# Side-chain swaps in a minibinder against a bacterial HEPN domain

The binder covered a mostly helical face of a bacterial HEPN domain-containing protein, where aromatic and aliphatic side chains lay among charged ones.

Target sequence: MTKDEHIRYWLQGAGHDLKAAESLFESKKYDWCLFIAHLVLEKAIKAIFALKHDKVPPKTHNLVKLAEQSLIELTDERQIFFDEVNDFNLEVRYPDFKHDFYNSCTKDFTEMYFNKIKENYQWLKSLIESGK

Starting minibinder, 81 residues: QSLKRLREVFEDPELMREIREEAKEAGEATVEEIERERDRAMNAGSPDEALRIIGDLSDRLENKGAKAAAALLYALARNAQ

Predicted structure:
């Protein structure tokens, strides 16, 4: 797989997950929407990892660590946001936290985070376009 | 291995309950189809065959109006690799 094919692989996966997250939001499955939306950012960052390195991206779900390993410079604001989004994976996958996370995922809460995730996804894609 | 991760997804009782609840609006026959196809995917000979089974199921669920179940099933199966 060439570098360009590897980058496209991650971006295609991100696009597919974005479509799934949109469907889940429309279906009012807000906790699952945010969990899948977290994976959109993970894959976009992995696409940048593929751009910057000639090796397989790490299998971590931690967006801040993955961004560091991908040589992405995060403002303090983006680092805080990525840390918040990291919790969407843990909250949904671990039953002890699921009840609280589900109740926190109102439409307004979910829409705010989902919109910010989509904004950061476009920003990450712009880094790929400028770095080619 | 990817098949082990797929089994973990499909054996999660809370996840499958969510998927079954979404599918119930499309009918009890749809719920039975999900259970049957899940078992087929978990007994597939390869991860690629398992994903094909779930992808076909997702397409049928979407056509029956069970869009949340379709989206969730396929997204989770793809991300189990």
């Amino acid at each position: 797989m060439t570098k360009d094919e590897h980058i496209r692989y991650w971006l295609q996966g991100a696009g597919h997950d974005l479509k799934a997250a949109e469907s889940l939001f429309e279906s009012k499955k807000y906790d699952w929407c945010l969990f899948i939306a977290h994976l959109v950012l993970e894959k976009a960052i992995k696409a940048i990892f593929a751009l910057k390195h000639d090796k397989v991206p790490p299998k971590t779900h931690n967006l801040v660590k993955l961004a560091e390993q991908s040589l992405i410079e995060l403002t303090d604001e983006r680092q805080i946001f990525f840390d918040e989004v990291n919790d969407f994976n843990l909250e949904v996958r671990y039953p002890d936290f699921k009840h609280d996370f589900y109740n926190s995922c109102t439409k307004d809460f979910t829409e705010m985070y989902f919109n910010k995730i989509k904004e950061n996804y476009q920003w990450l894609k712009s880094l790929i376009e400028s770095g080619k | 291995q990817s098949l082990k991760r797929l089994r973990e997804v499909f054996e999660d009782p809370e996840l499958m309950r969510e998927i079954r609840e979404e599918a119930k609006e499309a009918g009890e026959a749809t719920v039975e189809e999900i259970e049957r196809e899940r078992d087929r995917a978990m007994n597939a000979g390869s991860p690629d065959e398992a994903l094909r089974i779930i992808g076909d199921l997702s397409d049928r669920l979407e056509n029956k109006g069970a869009k949340a179940a379709a989206a969730l099933l396929y997204a989770l199966a793809r991300n189990a690799q």

The binder's fifth helix initially lay across target Ala20, Leu24, Trp32, Ile36 and Leu39, while glutamates on its second helix formed salt bridges with target Lys29 and Lys98. All structures and outcomes here came from computational prediction, and none was measured. Each candidate carried swaps in the binder and was compared with the current lead, the best design up to that point.

1. L76F/R78Q likely left complex formation unaffected, so the starting design remained the lead. In the fifth helix, Phe76 kept the leucine's contact with target Trp32 and also reached Phe35 and Ile36. Gln78 gave up the arginine's packing against target His16 and found no lasting partner. Gains and losses may have cancelled.

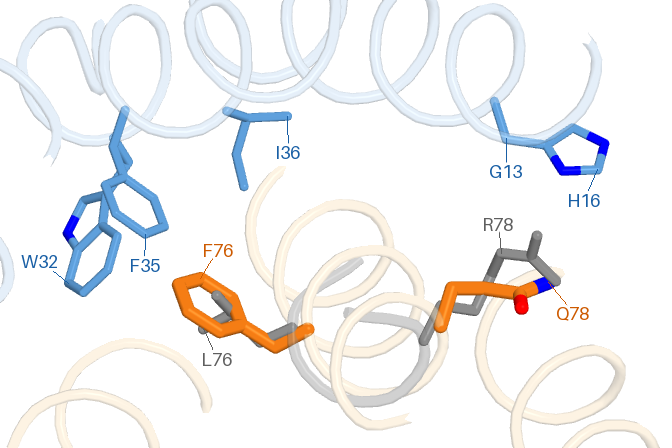
L76F/R78Q near target His16, Trp32, Phe35 and Ile36, with old side chains in gray, new ones in orange and target residues in blue. The close-ups each come from a single predicted structure, whose polar contacts are dashed; some don't hold up in repeat predictions, and the text doesn't count them.

2. Owing to S58I/R78Q, the modelled complex strengthened, and this candidate became the lead. Position 58, in the fourth helix, had no stable target contact before or after. The binder shifted, however: Gln78 lay against target Phe35, Ile36 and Leu39, and binder Tyr74 packed against target Asp17 and Ile36, hydrogen bonding to the aspartate. These gains may have outweighed lost polar contacts, including the salt bridge to target Lys98. Neither swap could be credited alone.

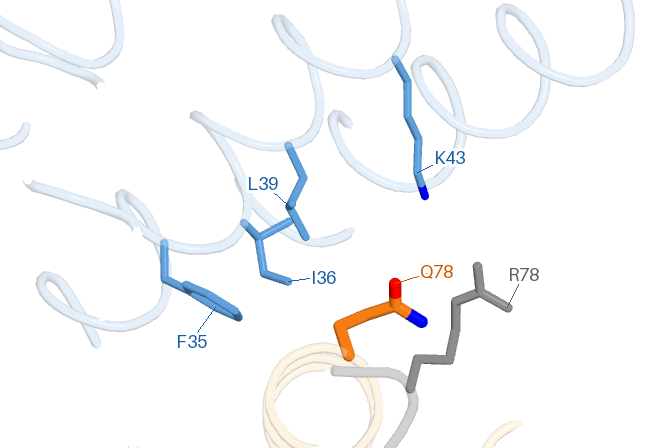
R78Q beside target Phe35, Ile36, Leu39 and Lys43, with the old binder laid onto the new pose.

3. When L57F was introduced into the current lead, predicted binding declined. Neither side chain at this fourth-helix position made lasting contact with the target. Binder Asn79 traded a hydrogen bond to the target Leu90 backbone for one to Arg93, so the bulky ring may have acted indirectly, through the binder's own packing.

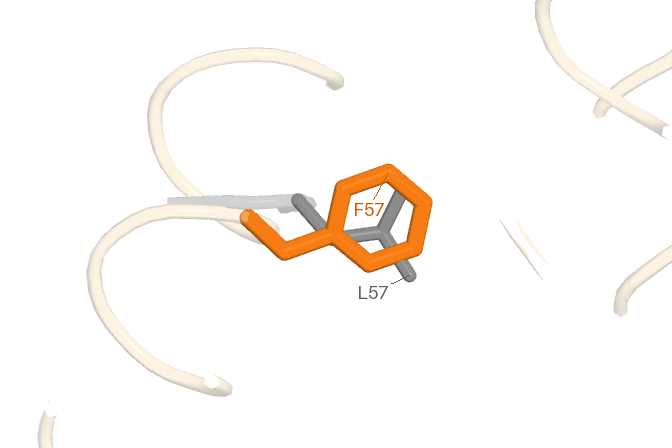
L57F, with no target residue close enough to be drawn.

4. Following A75F, the complex showed greatly impaired predicted binding. Ala75, in the fifth helix, had sat against target Trp32 and Ile36, and with phenylalanine the binder could not be placed reliably. A hydrophobic surface does not always have room for a larger hydrophobic group, and this spot probably had little.

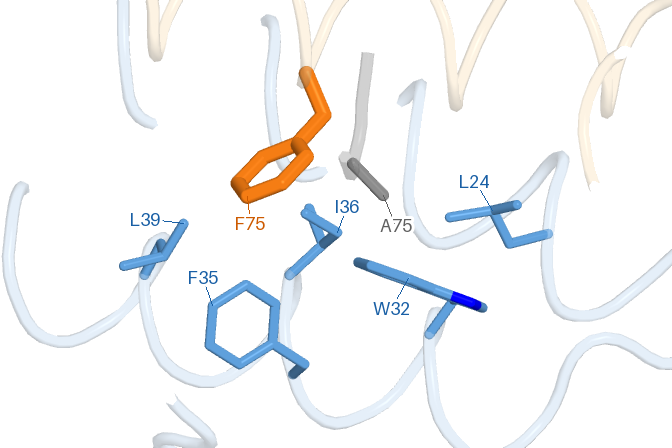
A75F among target Leu24, Trp32, Phe35, Ile36 and Leu39.

5. Were the current lead to take on K67P, the expected result would be weaker binding. Lys67, early in the fifth helix, had no lasting partner, and proline only grazed target Ser23. Binder Asn79 again switched its hydrogen bond from target Leu90 to Arg93. Proline restricts the backbone, but the contacts offered no clear cause for the decline.

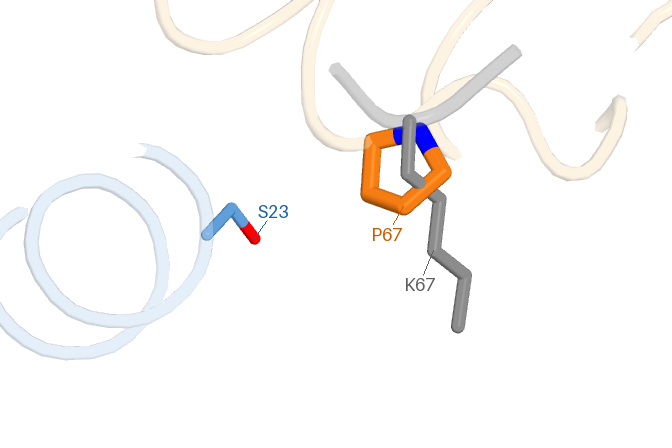
K67P next to target Ser23.

6. E18K likely disfavored complex formation strongly, leaving no dependable pose. Glu18, in the second helix, had only brushed target Lys29 and Trp32. Reversing its charge put one lysine near another, and repulsion plausibly explained why so light a contact mattered.

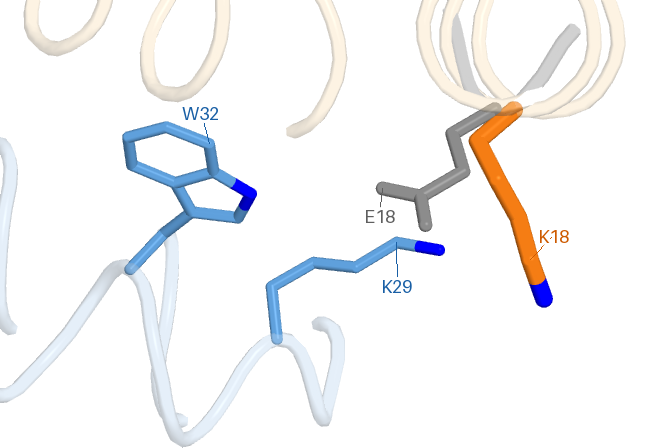
E18K near target Lys29 and Trp32, with the variant laid onto the earlier design's pose.

7. Owing to A75S/Q78R, the modelled complex weakened sharply and its arrangement became uncertain. Serine brought a hydroxyl to the nonpolar contact with target Trp32 and Ile36. Arginine restored a charge where Gln78 had lain against target Phe35, Ile36 and Leu39. Either could have been costly, since burying polar groups strips away their water.

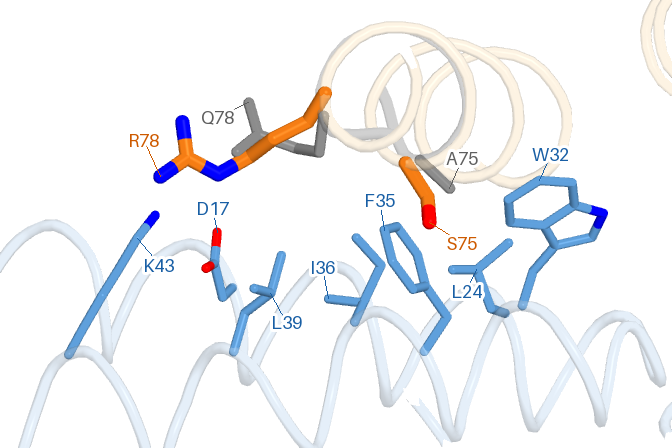
A75S/Q78R near target Trp32, Phe35, Ile36 and Leu39, with the variant laid onto the earlier design's pose.

8. When L15F/E62L/A71K was introduced, predicted binding fell steeply, with no credible placement of the binder. Binder Leu15 had lightly touched target Trp32, Val92 and Lys98, and binder Glu62 had skimmed target His16. Ala71 had rested against target Leu24, an awkward neighbor for a long, charged lysine, although the blame could not be divided among the swaps.

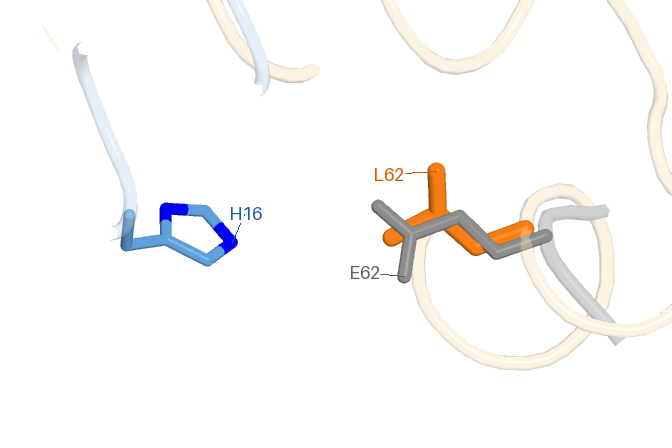
E62L beside target His16, with the variant laid onto the earlier design's pose.

9. Following D12F, the complex showed impaired predicted binding. Asp12, in a binder loop, had no regular partner, and phenylalanine merely brushed target Pro95. Among other rearrangements, binder Leu76 lost its packing against target Trp32. The new ring apparently buried too little surface to compensate.

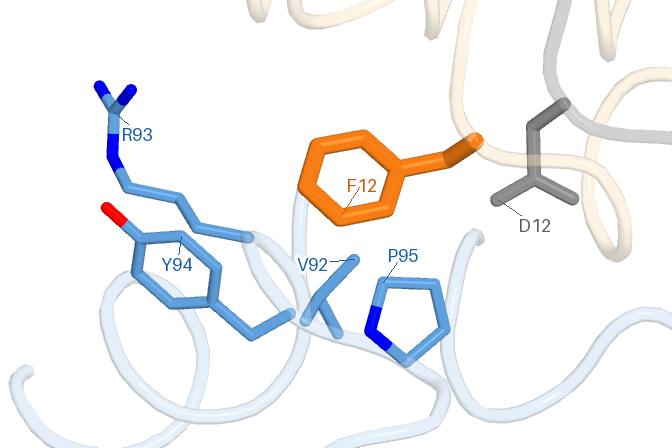
D12F near target Val92, Arg93, Tyr94 and Pro95.

10. Were the current lead to take on A68V, binding would be expected to improve, and this swap was carried forward. In the fifth helix, valine turned the alanine's glancing contact with target Ser27 into real packing, apparently filling a small gap. Binder Glu18 formed a salt bridge with target Lys29, and binder Leu72 packed against that lysine. Binder Asn79 lost its hydrogen bond to target Leu90 here too, suggesting that this bond was dispensable.

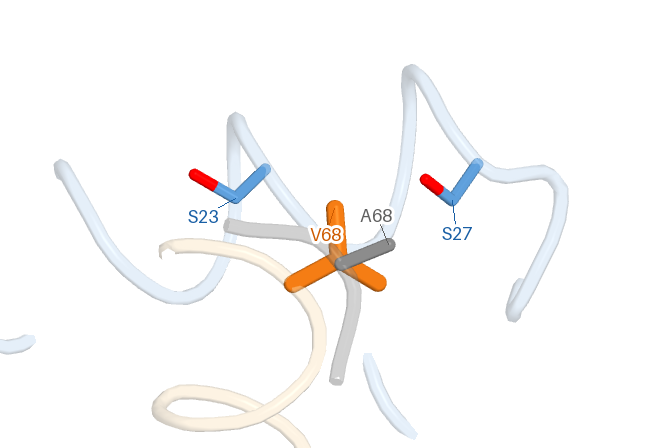
A68V beside target Ser23 and Ser27.

11. L76F likely left complex formation unchanged, and the current lead was kept. Phenylalanine packed against target Trp32 just as leucine had, while binder Glu18 lost its salt bridge to target Lys29. As in candidate 1, the position seemed to tolerate a ring without profiting from it.

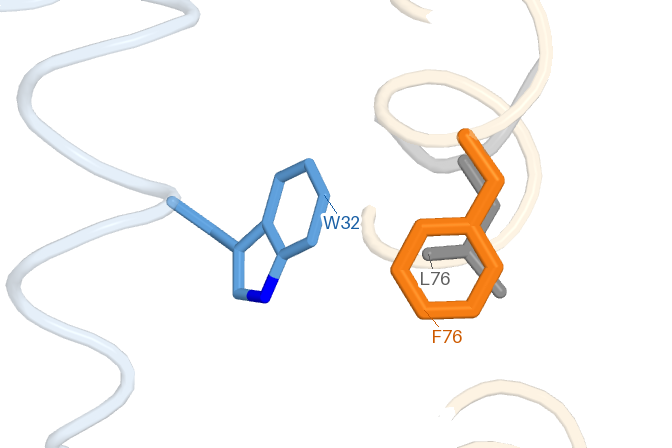
L76F against target Trp32.

12. Owing to K67R/A71F/L72F, the modelled complex weakened severely and had no reliable pose. Binder Lys67 had scarcely reached target Ser23, but Ala71 had fitted against target Ala20 and Leu24, and Leu72 against target Leu24, Lys29 and Trp32. Adjacent rings probably overcrowded this close fit, though no swap was tested separately.

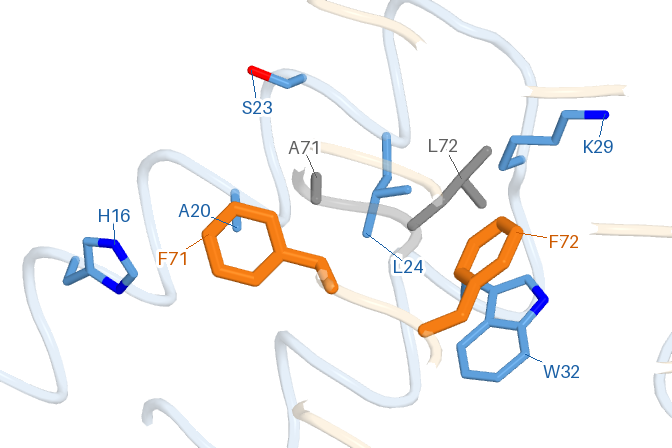
A71F and L72F near target Ala20, Leu24, Lys29 and Trp32.

13. When A71M/L72N/A75H was introduced, predicted binding dropped sharply, and the binder's position was left unresolved. Methionine and histidine enlarged the alanines facing target Ala20, Leu24, Trp32 and Ile36, while asparagine made the leucine's contact polar. Crowding and lost hydrophobic packing could both have contributed.

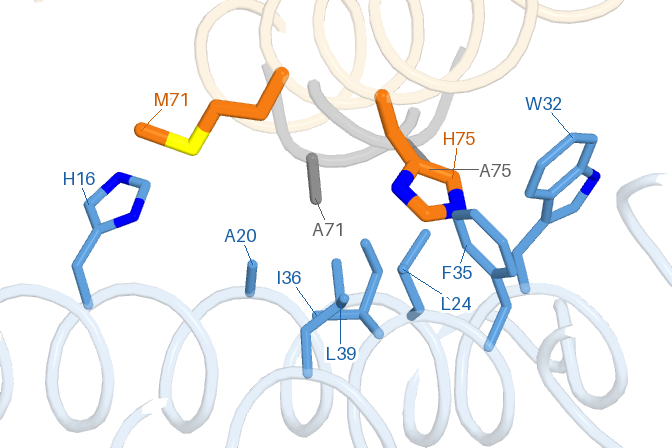
A71M and A75H near target Ala20, Leu24, Trp32 and Ile36, with the variant laid onto the earlier design's pose.

14. Following A80V, the complex showed poorer predicted binding. Neither residue, near the end of the fifth helix, held a target contact, so the contacts did not explain the result. Valine's lower preference for helices was one possible cause.

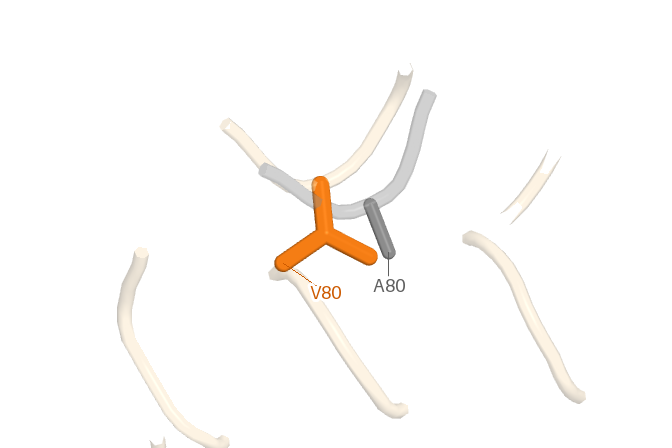
A80V, with no target residue near enough to be shown.

15. Were the current lead to take on E62D/Y74F, a large loss of binding would be expected, with no trustworthy pose. Binder Glu62 had hydrogen bonded to target His16, and aspartate had a shorter reach. Tyr74 had packed against target His16, Asp17 and Ile36 and hydrogen bonded to Asp17 and Lys43. Phenylalanine kept the ring but lacked the hydroxyl. Either change could have removed a polar anchor.

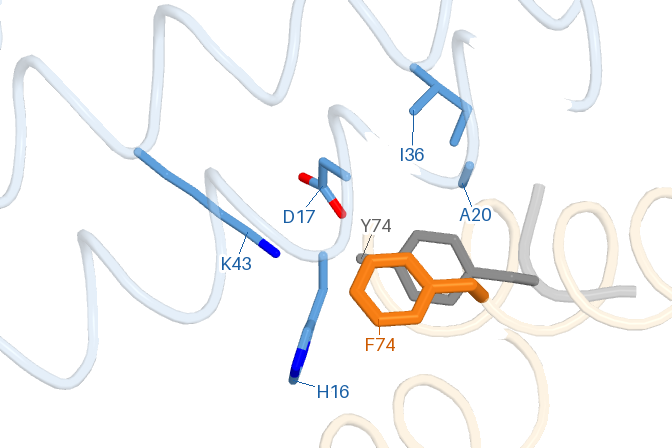
Y74F among target His16, Asp17, Ala20, Ile36 and Lys43.

16. Y74W likely disfavored complex formation. Tryptophan retained the packing against target His16 and a hydrogen bond to Asp17, but lost the contacts with Ile36 and Lys43. Its ring nitrogen can only donate a hydrogen bond, whereas tyrosine's hydroxyl can also accept one, which presumably suited a neighboring acid and base.

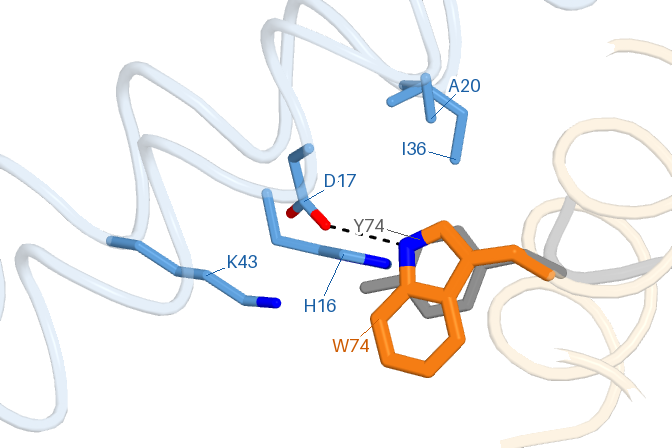
Y74W among target His16, Asp17, Ala20, Ile36 and Lys43.

17. Owing to L72W/Q78G/N79F, the modelled complex weakened greatly, and the binder shifted. Trp72 still met target Leu24 and Lys29 but no longer Trp32. Gly78 lost the glutamine's packing against target Phe35 and Leu39, and Phe79 lost the asparagine's against target Trp32 and Phe35. Together the swaps appeared to loosen the helix's hold on the aromatic patch.

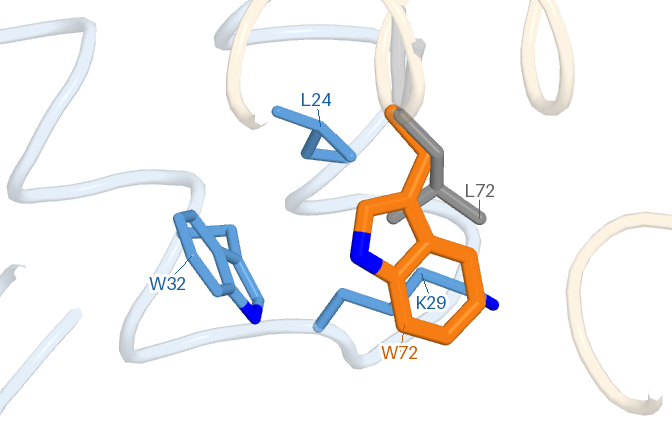
L72W beside target Leu24, Lys29 and Trp32.

18. When Y74R was introduced, predicted binding declined steeply. Arginine might have paired with target Asp17, but it only grazed Lys43, a like charge. The binder moved, regaining a salt bridge to target Lys98 while losing contacts at binder Glu22, Glu62 and Val68. A flexible cation seemed a poor substitute for tyrosine's ring and hydroxyl.

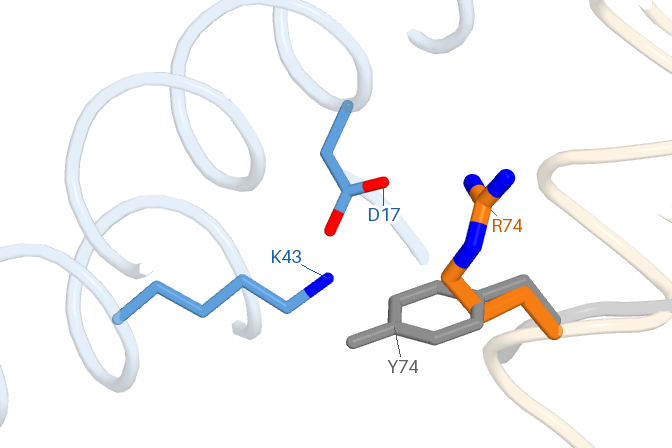
Y74R near target Asp17 and Lys43, with the old binder laid onto the new pose.

19. Following G27S/K67P/N79L, the complex showed improved predicted binding, and this candidate became the lead. Binder position 27, in a loop, stayed clear of the target, and Pro67 touched target Ser23 as lightly as lysine had. Leu79 kept the asparagine's contacts with target Trp32 and Phe35 and added Leu90 and Tyr94. That wider hydrophobic contact was a plausible source of the gain, especially as K67P alone had fared worse in an earlier lead, but N79L was never isolated.

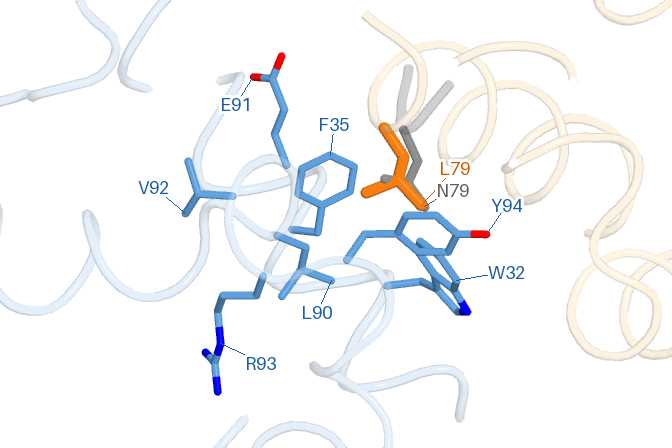
N79L among target Trp32, Phe35, Leu90 and Tyr94.

Candidate 19 was the best design overall, carrying G27S/S58I/K67P/A68V/R78Q/N79L. Its interface was modelled with confidence, and its predicted binding was far better than that of the starting design.

Final sequence: QSLKRLREVFEDPELMREIREEAKEASEATVEEIERERDRAMNAGSPDEALRIIGDLIDRLENKGAPVAAALLYALAQLAQ

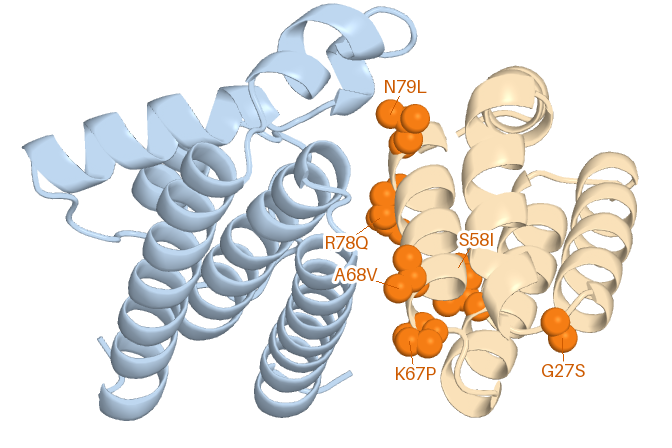
The whole final complex, with the target in pale blue, the binder in pale orange and side chains that differ from the start as orange spheres.

Against this target, the predictions favored a closely fitted helix over the patch around target Trp32. They favored alanine at binder positions 71 and 75, leucine at 72, valine at 68 against target Ser27, and leucine or phenylalanine at 76. Glutamine at 78 and leucine at 79 covered target Phe35 and its neighbors, though both arrived alongside other swaps. On the polar side, the predictions favored tyrosine at 74, linking target Asp17 and Lys43, and an acidic side chain at 18 facing target Lys29. Binder Glu14, Glu22 and Glu62 supplied further polar contacts that were not tested individually.

The predictions disfavored bulk at binder position 75, a positive charge at 18 and replacement of Tyr74. Combinations that put large or polar groups at 71, 72 or 75 also fared badly, as did lone hydrophobic swaps at 12, 57 and 80, which had little or no target surface to cover.